The target is phage tail tube protein gp19, from Halobacteria: MTAAGSDPYGAHRFRVRCDALPKLGLSEVRGLSVAVESPTRDESEPEPRRPDAGGRGRRRRKRSGPRPRPRPRSPSRRETSSPPLELRRGVTDDRSLWAWFRAWVDGETTPQDVRICLLDATGEPVRGWVCRAATPVRWTGPHLVADAAAVATESLELTHEGIDAVTDLDECAD

The starting design is a 75-residue minibinder: GYYVYVEPPPGVPYPYTVEFPNLDRTAEAPFLTADGERNVFTLEPLPDDRFRLTLRRNGEVVASEVVDVRALERR

The predicted pose of the binder on its target:
Amino acid sequence: MTAAGSDPYGAHRFRVRCDALPKLGLSEVRGLSVAVESPTRDESEPEPRRPDAGGRGRRRRKRSGPRPRPRPRSPSRRETSSPPLELRRGVTDDRSLWAWFRAWVDGETTPQDVRICLLDATGEPVRGWVCRAATPVRWTGPHLVADAAAVATESLELTHEGIDAVTDLDECAD
Amino acid sequence: GYYVYVEPPPGVPYPYTVEFPNLDRTAEAPFLTADGERNVFTLEPLPDDRFRLTLRRNGEVVASEVVDVRALERR
């Protein structure tokens, strides 16, 4: 028996939700990725000697003396980064991507969470992500060249504060 | 080539950039929208370094304006 979730057309279904956009179709989402930042210095740098073996209860103020070289702290959490999230679509008479960009430039909107949900062949969410506090950083309109046929597309790039996995798929409801 | 930044008339949702490689004859930039409508930008040379920029949708003119060559940016 062929599983319904193996439909090739269903593997490309997704839903994007945020307050700034109506329920509209997108042809592509890019930039849903997270990278761990590499340190710019060797993290194995030796620790300085301890200043005092019995220093509990006594404190040494650092009011004088040479300024020590900064040393890396052992982080409890690594730094991460993401590229801008890119929302792409074929041109229609819907102007919401352009309108969001313009409203942001004009100071009329605030950062918004963007939910991206992958759907199975029946249209039910199976995975999701939230890009937190997304804001527009670039709108790219159609670029056409004379004597070359094209399907016109536009895109909106969003910076954001990070990506969380959706743990309750009811958050991906239509 | 030469670039035209198009501010479309009312009813056209947002700006386009259209590149015309040659200005010495009428040139067309056809495109499809996602809903399958056929559109064509046409740039027609006029006397005195002017041009007629026209948008046709499904064969019908929906916008037309005359621009001076100074409105065209060279790449």
């Amino acid at each position: 028996m062929t599983a319904a979730g193996s439909d090739p057309y269903g593997a490309h279904r997704f839903r994007v939700r945020c307050d700034a956009l109506p329920k509209l179709g997108l042809s592509e989402v890019r930039g849903l990725s997270v990278a761990v930042e590499s340190p710019t210095r060797d993290e194995s740098e030796p620790e300085p000697r301890r200043p005092d073996a019995g220093g509990r209860g006594r404190r040494r103020r650092k009011r004088s003396g040479p300024r020590p070289r900064p040393r890396p702290r052992s982080p409890s959490r690594r730094e991460t980064s993401s590229p801008p999230l890119e929302l792409r679509r074929g041109v229609t008479d819907d102007r919401s991507l352009w309108a969001w960009f313009r409203a942001w430039v004009d100071g009329e909107t605030t950062p918004q969470d963007v939910r991206i949900c992958l759907l199975d062949a029946t249209g039910e969410p199976v995975r999701g992500w939230v890009c937190r506090a997304a804001t527009p950083v670039r709108w790219t309109g159609p670029h056409l060249v004379a004597d070359a046929a094209a399907v016109a597309t536009e895109s909106l790039e969003l910076t954001h504060e990070g990506i969380d996995a959706v743990t309750d798929l009811d958050e991906c409801a239509d | 080539g030469y670039y035209v930044y198009v501010e479309p008339p009312p009813g056209v949702p947002y700006p386009y950039t259209v590149e015309f490689p040659n200005l010495d004859r009428t040139a067309e930039a056809p495109f499809l929208t996602a809903d399958g409508e056929r559109n064509v930008f046409t740039l027609e040379p006029l006397p005195d370094d002017r041009f007629r920029l026209t948008l046709r949708r499904n064969g019908e003119v929906v916008a037309s304006e005359v621009v001076d060559v100074r409105a065209l940016e060279r790449r």

The site takes in two stretches of the target, Gly90 to Trp98 and Trp139 to Glu154, and is mostly loop and strand. Below, residues numbered 90 or higher belong to the target, and lower numbers belong to the binder. Every structure here, and every gain, loss or tie, is a computational estimate rather than a measurement. Each variant is built on the best design so far, called the reference, and compared with it.

What happens when the binder's Tyr14 becomes valine? This loop residue has no contacts to speak of, because the starting design cannot be placed on the target with confidence. Y14V is predicted to boost binding, and the variant becomes the reference. The binder now settles into a defined position, with Val14 against the target's Val91, Trp98, Trp139 and Pro142. A compact, nonpolar side chain probably fits this hydrophobic patch more easily than a long tyrosine.

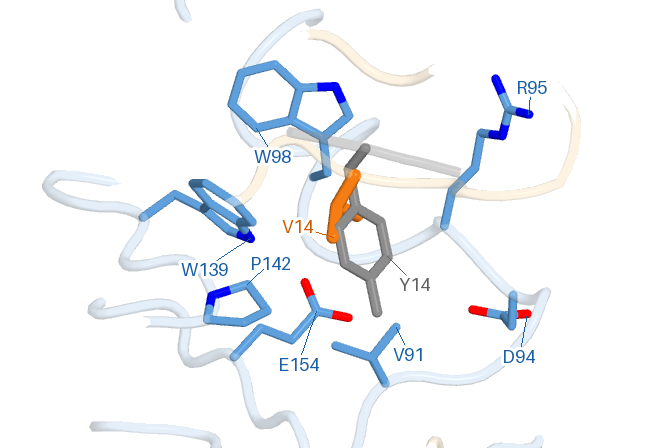
Y14V, with the old side chain in gray, the new one in orange and target residues, including Val91, Trp98, Trp139 and Pro142, in blue. These views use one predicted model apiece and draw its polar contacts as dashes; a bond that most other predictions lack is treated as absent in the text.

How does arginine do in place of Pro21? The proline sits in a loop and just grazes the target's Ala146. With P21R, the design is expected to be a much weaker binder. It no longer docks convincingly, and so light a contact hardly explains that. Proline may matter more for the way it constrains the binder's backbone.

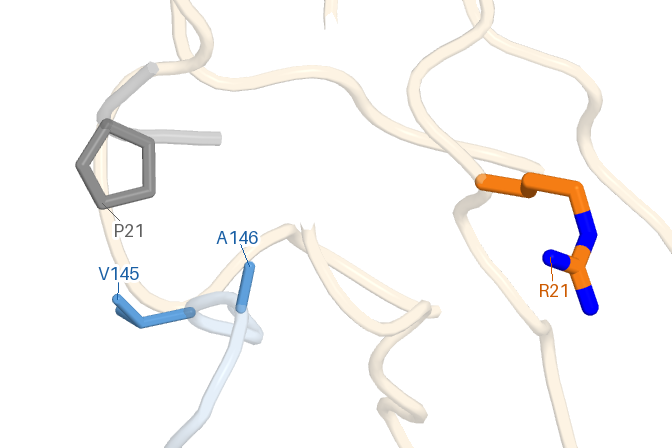
P21R, laid onto the earlier design's pose beside the target's Val145 and Ala146.

And what about phenylalanine at the same position? P21F trades the proline, with its glancing touch on Ala146, for an aromatic ring. The mutation is computed to be highly unfavorable, again leaving no reliable placement. Since a charged and a hydrophobic replacement fare alike, the loop may need proline's rigidity, or may lack room for anything large. Pro21 stays.

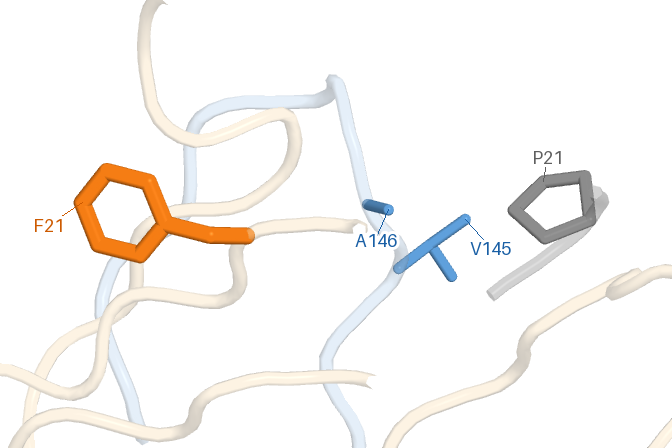
P21F, overlaid on the earlier design's pose near the target's Val145 and Ala146.

What does P13N do? Pro13, another loop residue, rests against the target's Asp93. This variant is a far better predicted binder and takes over as the reference. Asn13 keeps the contact with Asp93 and adds a hydrogen bond to the backbone of Thr92. Its amide likely suits this polar target loop, offering a partner to backbone groups that proline's ring can only lean on.

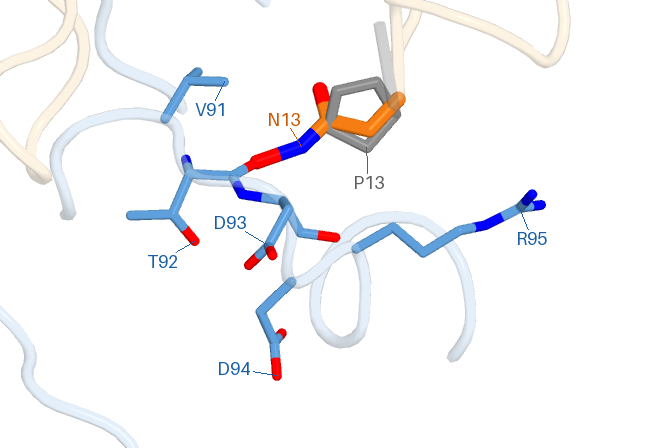
P13N beside the target loop from Val91 to Arg95.

How do V18I, A27R and E65Q fare together? All three lie in binder strands: Val18 presses on the target's Leu144, Ala27 brushes Ala146, and Glu65 has no lasting contact with the target. The combination is expected to be a stronger binder, so all three mutations are carried forward. Ile18 stays on Leu144, Arg27 forms a salt bridge with Asp147, and Gln65 remains out of contact, while Asn13 stops packing against Asp93. The charge pair and the larger hydrophobic side chain are both plausible contributors, but this variant cannot divide the credit.

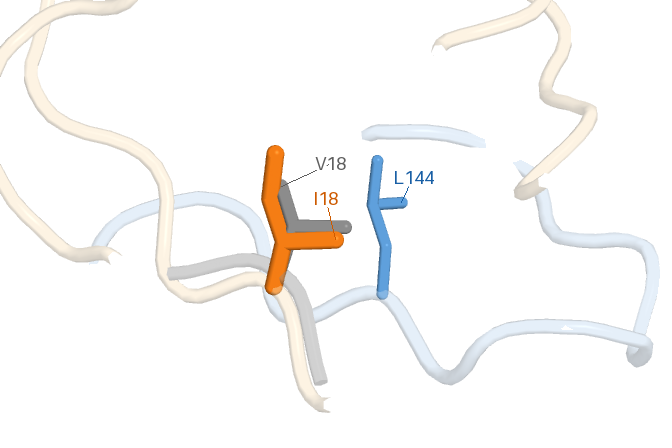
V18I, one of the three mutations, next to the target's Leu144.

Can leucine stand in for Tyr16? From its loop, the tyrosine reaches across the target's Pro142, Leu144 and Ala152. Y16L is predicted to diminish binding sharply. Of those partners, leucine retains only Pro142, and the binder's Pro30 loses its backbone hydrogen bond with Ala150. New contacts from Tyr3 to His143 and from Val12 to Val91 do not make up the difference. The broad ring seems to cover a surface that leucine cannot span.

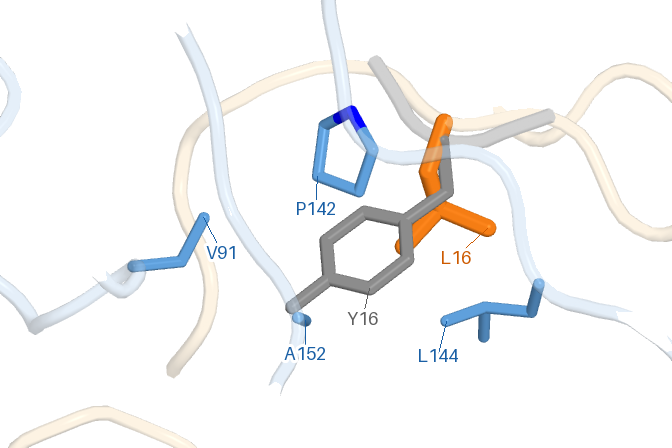
Y16L among the target's Val91, Pro142, Leu144 and Ala152.

What follows if Arg27 becomes asparagine? The arginine is paired with the target's Asp147. R27N gives a poorer predicted binder. Asn27 only skims Ala146 and Asp147. Elsewhere, Glu19 loses its hydrogen bond to His143 and Pro30 comes off Ala148, although Tyr3 picks up a contact with His143. A short, neutral amide apparently cannot replace arginine's reach and positive charge.

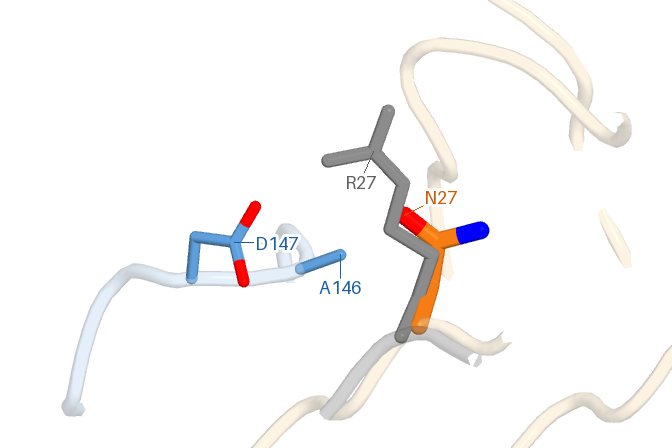
R27N opposite the target's Ala146 and Asp147.

What is the effect of T17Y? Thr17 lies in the binder's second strand, where its backbone hydrogen-bonds to the backbone of the target's Pro142 and Leu144. The mutation is computed to be very unfavorable. Tyr17 keeps those bonds, and the only contact lost is the packing of Asn13 against Arg95, so the contacts say little about why. Threonine's branched side chain favors strand geometry, and a bulky ring may be harder to accommodate here.

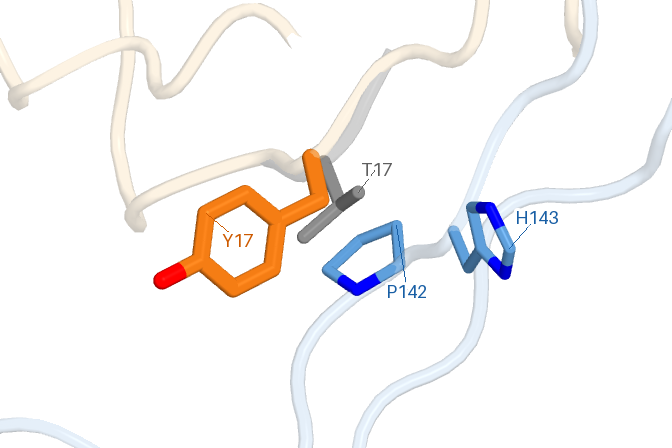
T17Y alongside the target's Pro142 and His143.

How does methionine compare with Glu19, further along that strand? The glutamate hydrogen-bonds to the target's His143, lies against His143 and Val145, and pairs through its backbone with Leu144 and Ala146. E19M is expected to be a far weaker binder, and the model can no longer position it with confidence. Methionine is similar in length but has no carboxylate, which suggests that the polar link to His143 helps hold the paired strands in place.

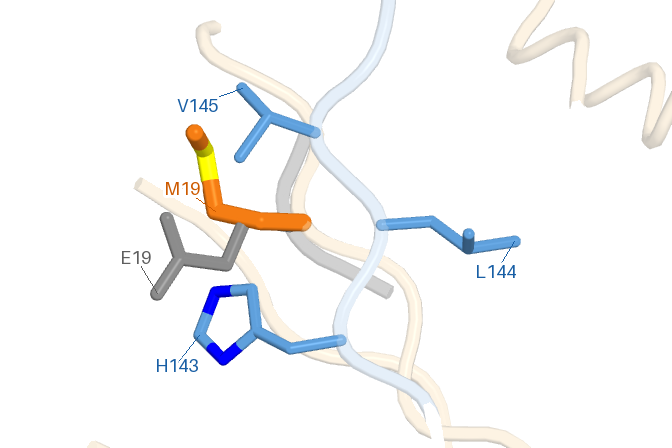
E19M, laid onto the earlier design's pose by the target's His143, Leu144 and Val145.

What comes of combining V4L, Y16L and F51Y? Val4 and Phe51 are strand residues with no regular target contact, while Tyr16 covers Pro142, Leu144 and Ala152. Together, the mutations are predicted to diminish binding greatly, and no dependable docking remains. Y16L is costly on its own and could account for much of this. The effects of the other two cannot be separated out.

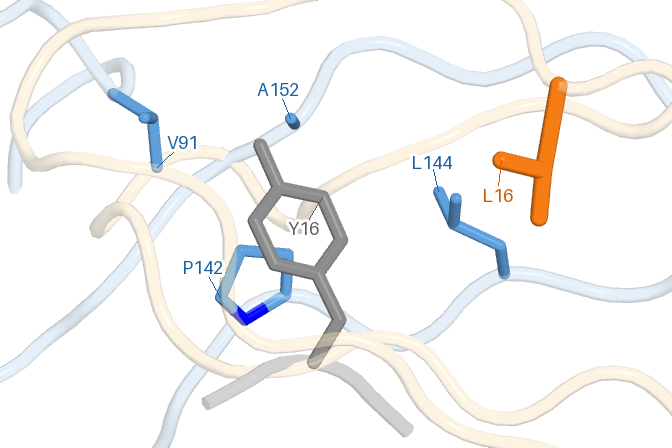
Y16L from the triple variant, overlaid on the earlier design's pose with the target's Val91, Pro142, Leu144 and Ala152.

Does N58D change anything? Asn58 sits in a binder loop and makes no consistent contact with the target. The mutation is computed to be roughly neutral, and the reference is kept. Asp58 is likewise out of contact, and a new touch between Tyr3 and His143 brings no evident benefit. The added charge is probably too far from the interface to matter.

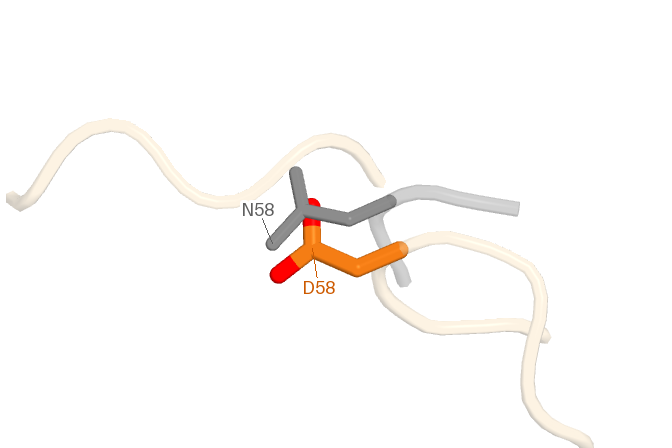
N58D, with no target residue close enough to be drawn.

What if Asn13 goes back to proline? In the current reference, the asparagine hydrogen-bonds to the backbone of the target's Asp93, lies against Arg95, and bonds to Arg95 through its own backbone. N13P makes for a much poorer predicted binder. Proline keeps the backbone bond to Arg95 and rests on Asp93, but it loses the side-chain hydrogen bond and the packing on Arg95. Swaps in both directions now point to the amide's bond with this target loop as the likely advantage.

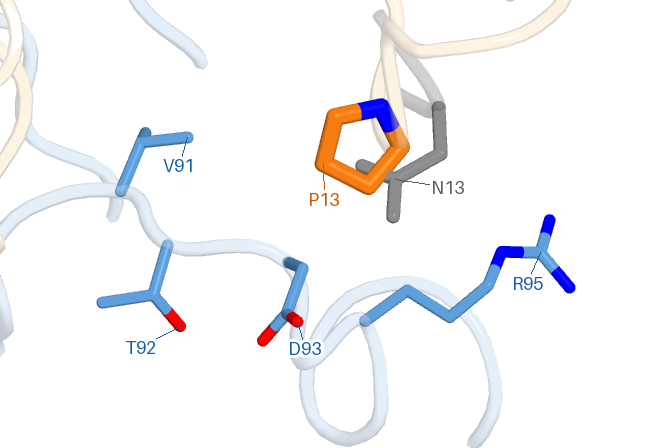
N13P next to the target's Val91, Thr92, Asp93 and Arg95.

How does methionine fare at position 16? Y16M puts a flexible chain where the tyrosine ring meets Pro142, Leu144 and Ala152. This variant is expected to be a much weaker binder. Met16 reaches Pro142 and Leu144 but misses Ala152, and the contacts gained by Tyr3 on His143 and Val12 on Val91 again fail to compensate. Leucine and methionine are both hydrophobic, so the position probably needs the size and flat shape of the ring as well.

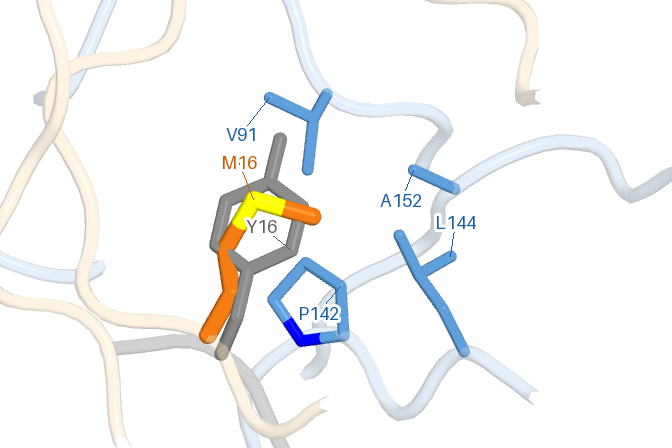
Y16M with the target's Val91, Pro142, Leu144 and Ala152.

What does returning Ile18 to valine do? Isoleucine sits against the target's Leu144, and I18V shortens it by a single carbon. The mutation is computed to be strongly unfavorable. Val18 still touches Leu144, and Asn13 even regains its packing on Asp93, so the contacts alone do not explain the drop. The extra carbon may fill the space beside Leu144 more snugly. Whatever the cause, this isolates Ile18 as a useful member of the earlier trio.

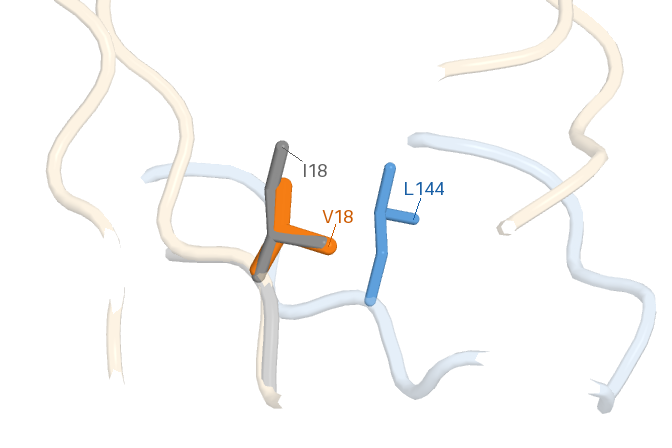
I18V beside the target's Leu144.

What happens with glutamine in place of Phe31? This ring, in the binder's third strand, lies on the target's Leu144 and Ala152. F31Q is predicted to diminish binding severely, and the binder loses its well-defined position. A polar amide is probably a poor cover for these nonpolar side chains, the same ones that Tyr16 touches.

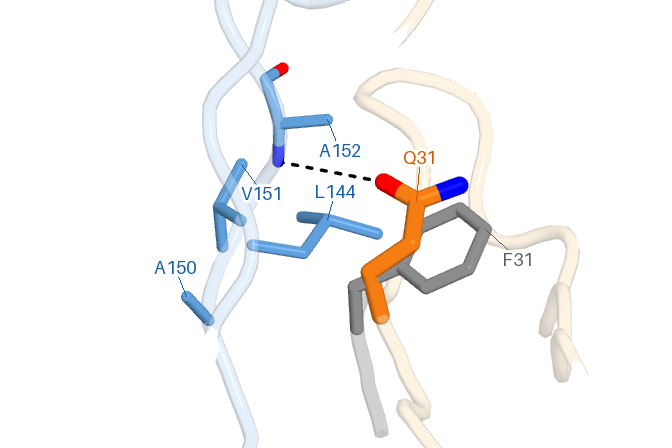
F31Q, laid onto the earlier design's pose near the target's Leu144, Ala150, Val151 and Ala152.

How does valine do at position 27? R27V puts a small hydrophobic residue where arginine forms its salt bridge with Asp147. The result is a far poorer predicted binder. Val27 nestles against Ala146, but the salt bridge is gone and Asn13 loses its packing on Arg95. With both asparagine and valine falling short, the charge pairing is the likeliest reason this position favors arginine.

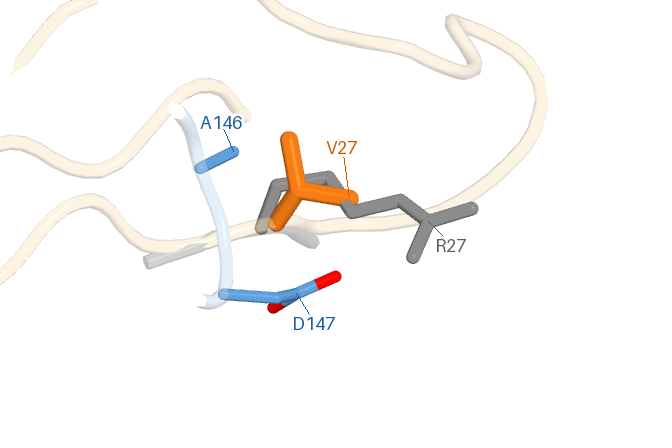
R27V near the target's Ala146 and Asp147.

The best design overall carries Y14V, P13N, V18I, A27R and E65Q. It is expected to be a far stronger binder than the starting design, and its interface is modelled with confidence.

Its sequence is: GYYVYVEPPPGVNVPYTIEFPNLDRTREAPFLTADGERNVFTLEPLPDDRFRLTLRRNGEVVASQVVDVRALERR

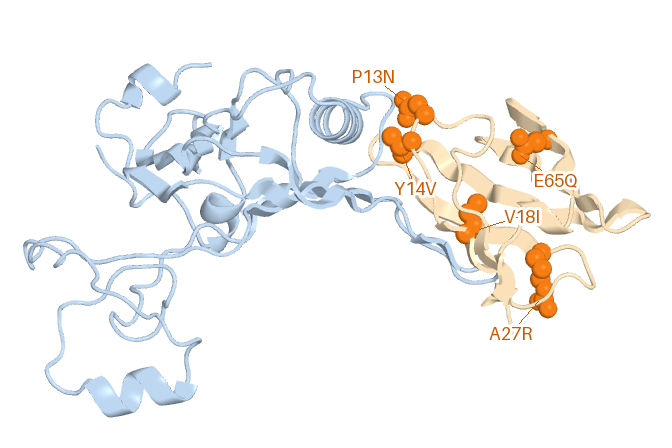
The final complex, with the target in pale blue, the binder in pale orange and the side chains that differ from the start as orange spheres.

So what does this target want from a binder? The predictions favor one that pairs backbone to backbone with it: binder residues 17 and 19 run along Pro142 to Ala146, residues 28, 30 and 32 meet Asp147, Ala150 and Ala152, and Ala34 bonds to Val91. The target's Leu144 is the hydrophobic center, surrounded by Tyr16, Ile18, Ala29, Phe31 and Phe41. Here the models prefer aromatic rings at 16 and 31 and isoleucine over valine at 18. Nearby, the compact Val14 and Pro15 lie against Trp98 and Trp139.

Around that core, the predictions favor matched polar side chains: asparagine at 13 for the backbone of the Thr92–Asp93 loop, glutamate at 19 for His143, and arginine at 27 for Asp147. They argue against removing those polar groups, giving up the rings at 16 and 31, putting tyrosine at 14 or 17, or exchanging Pro21 for a large residue, even though that proline hardly meets the target.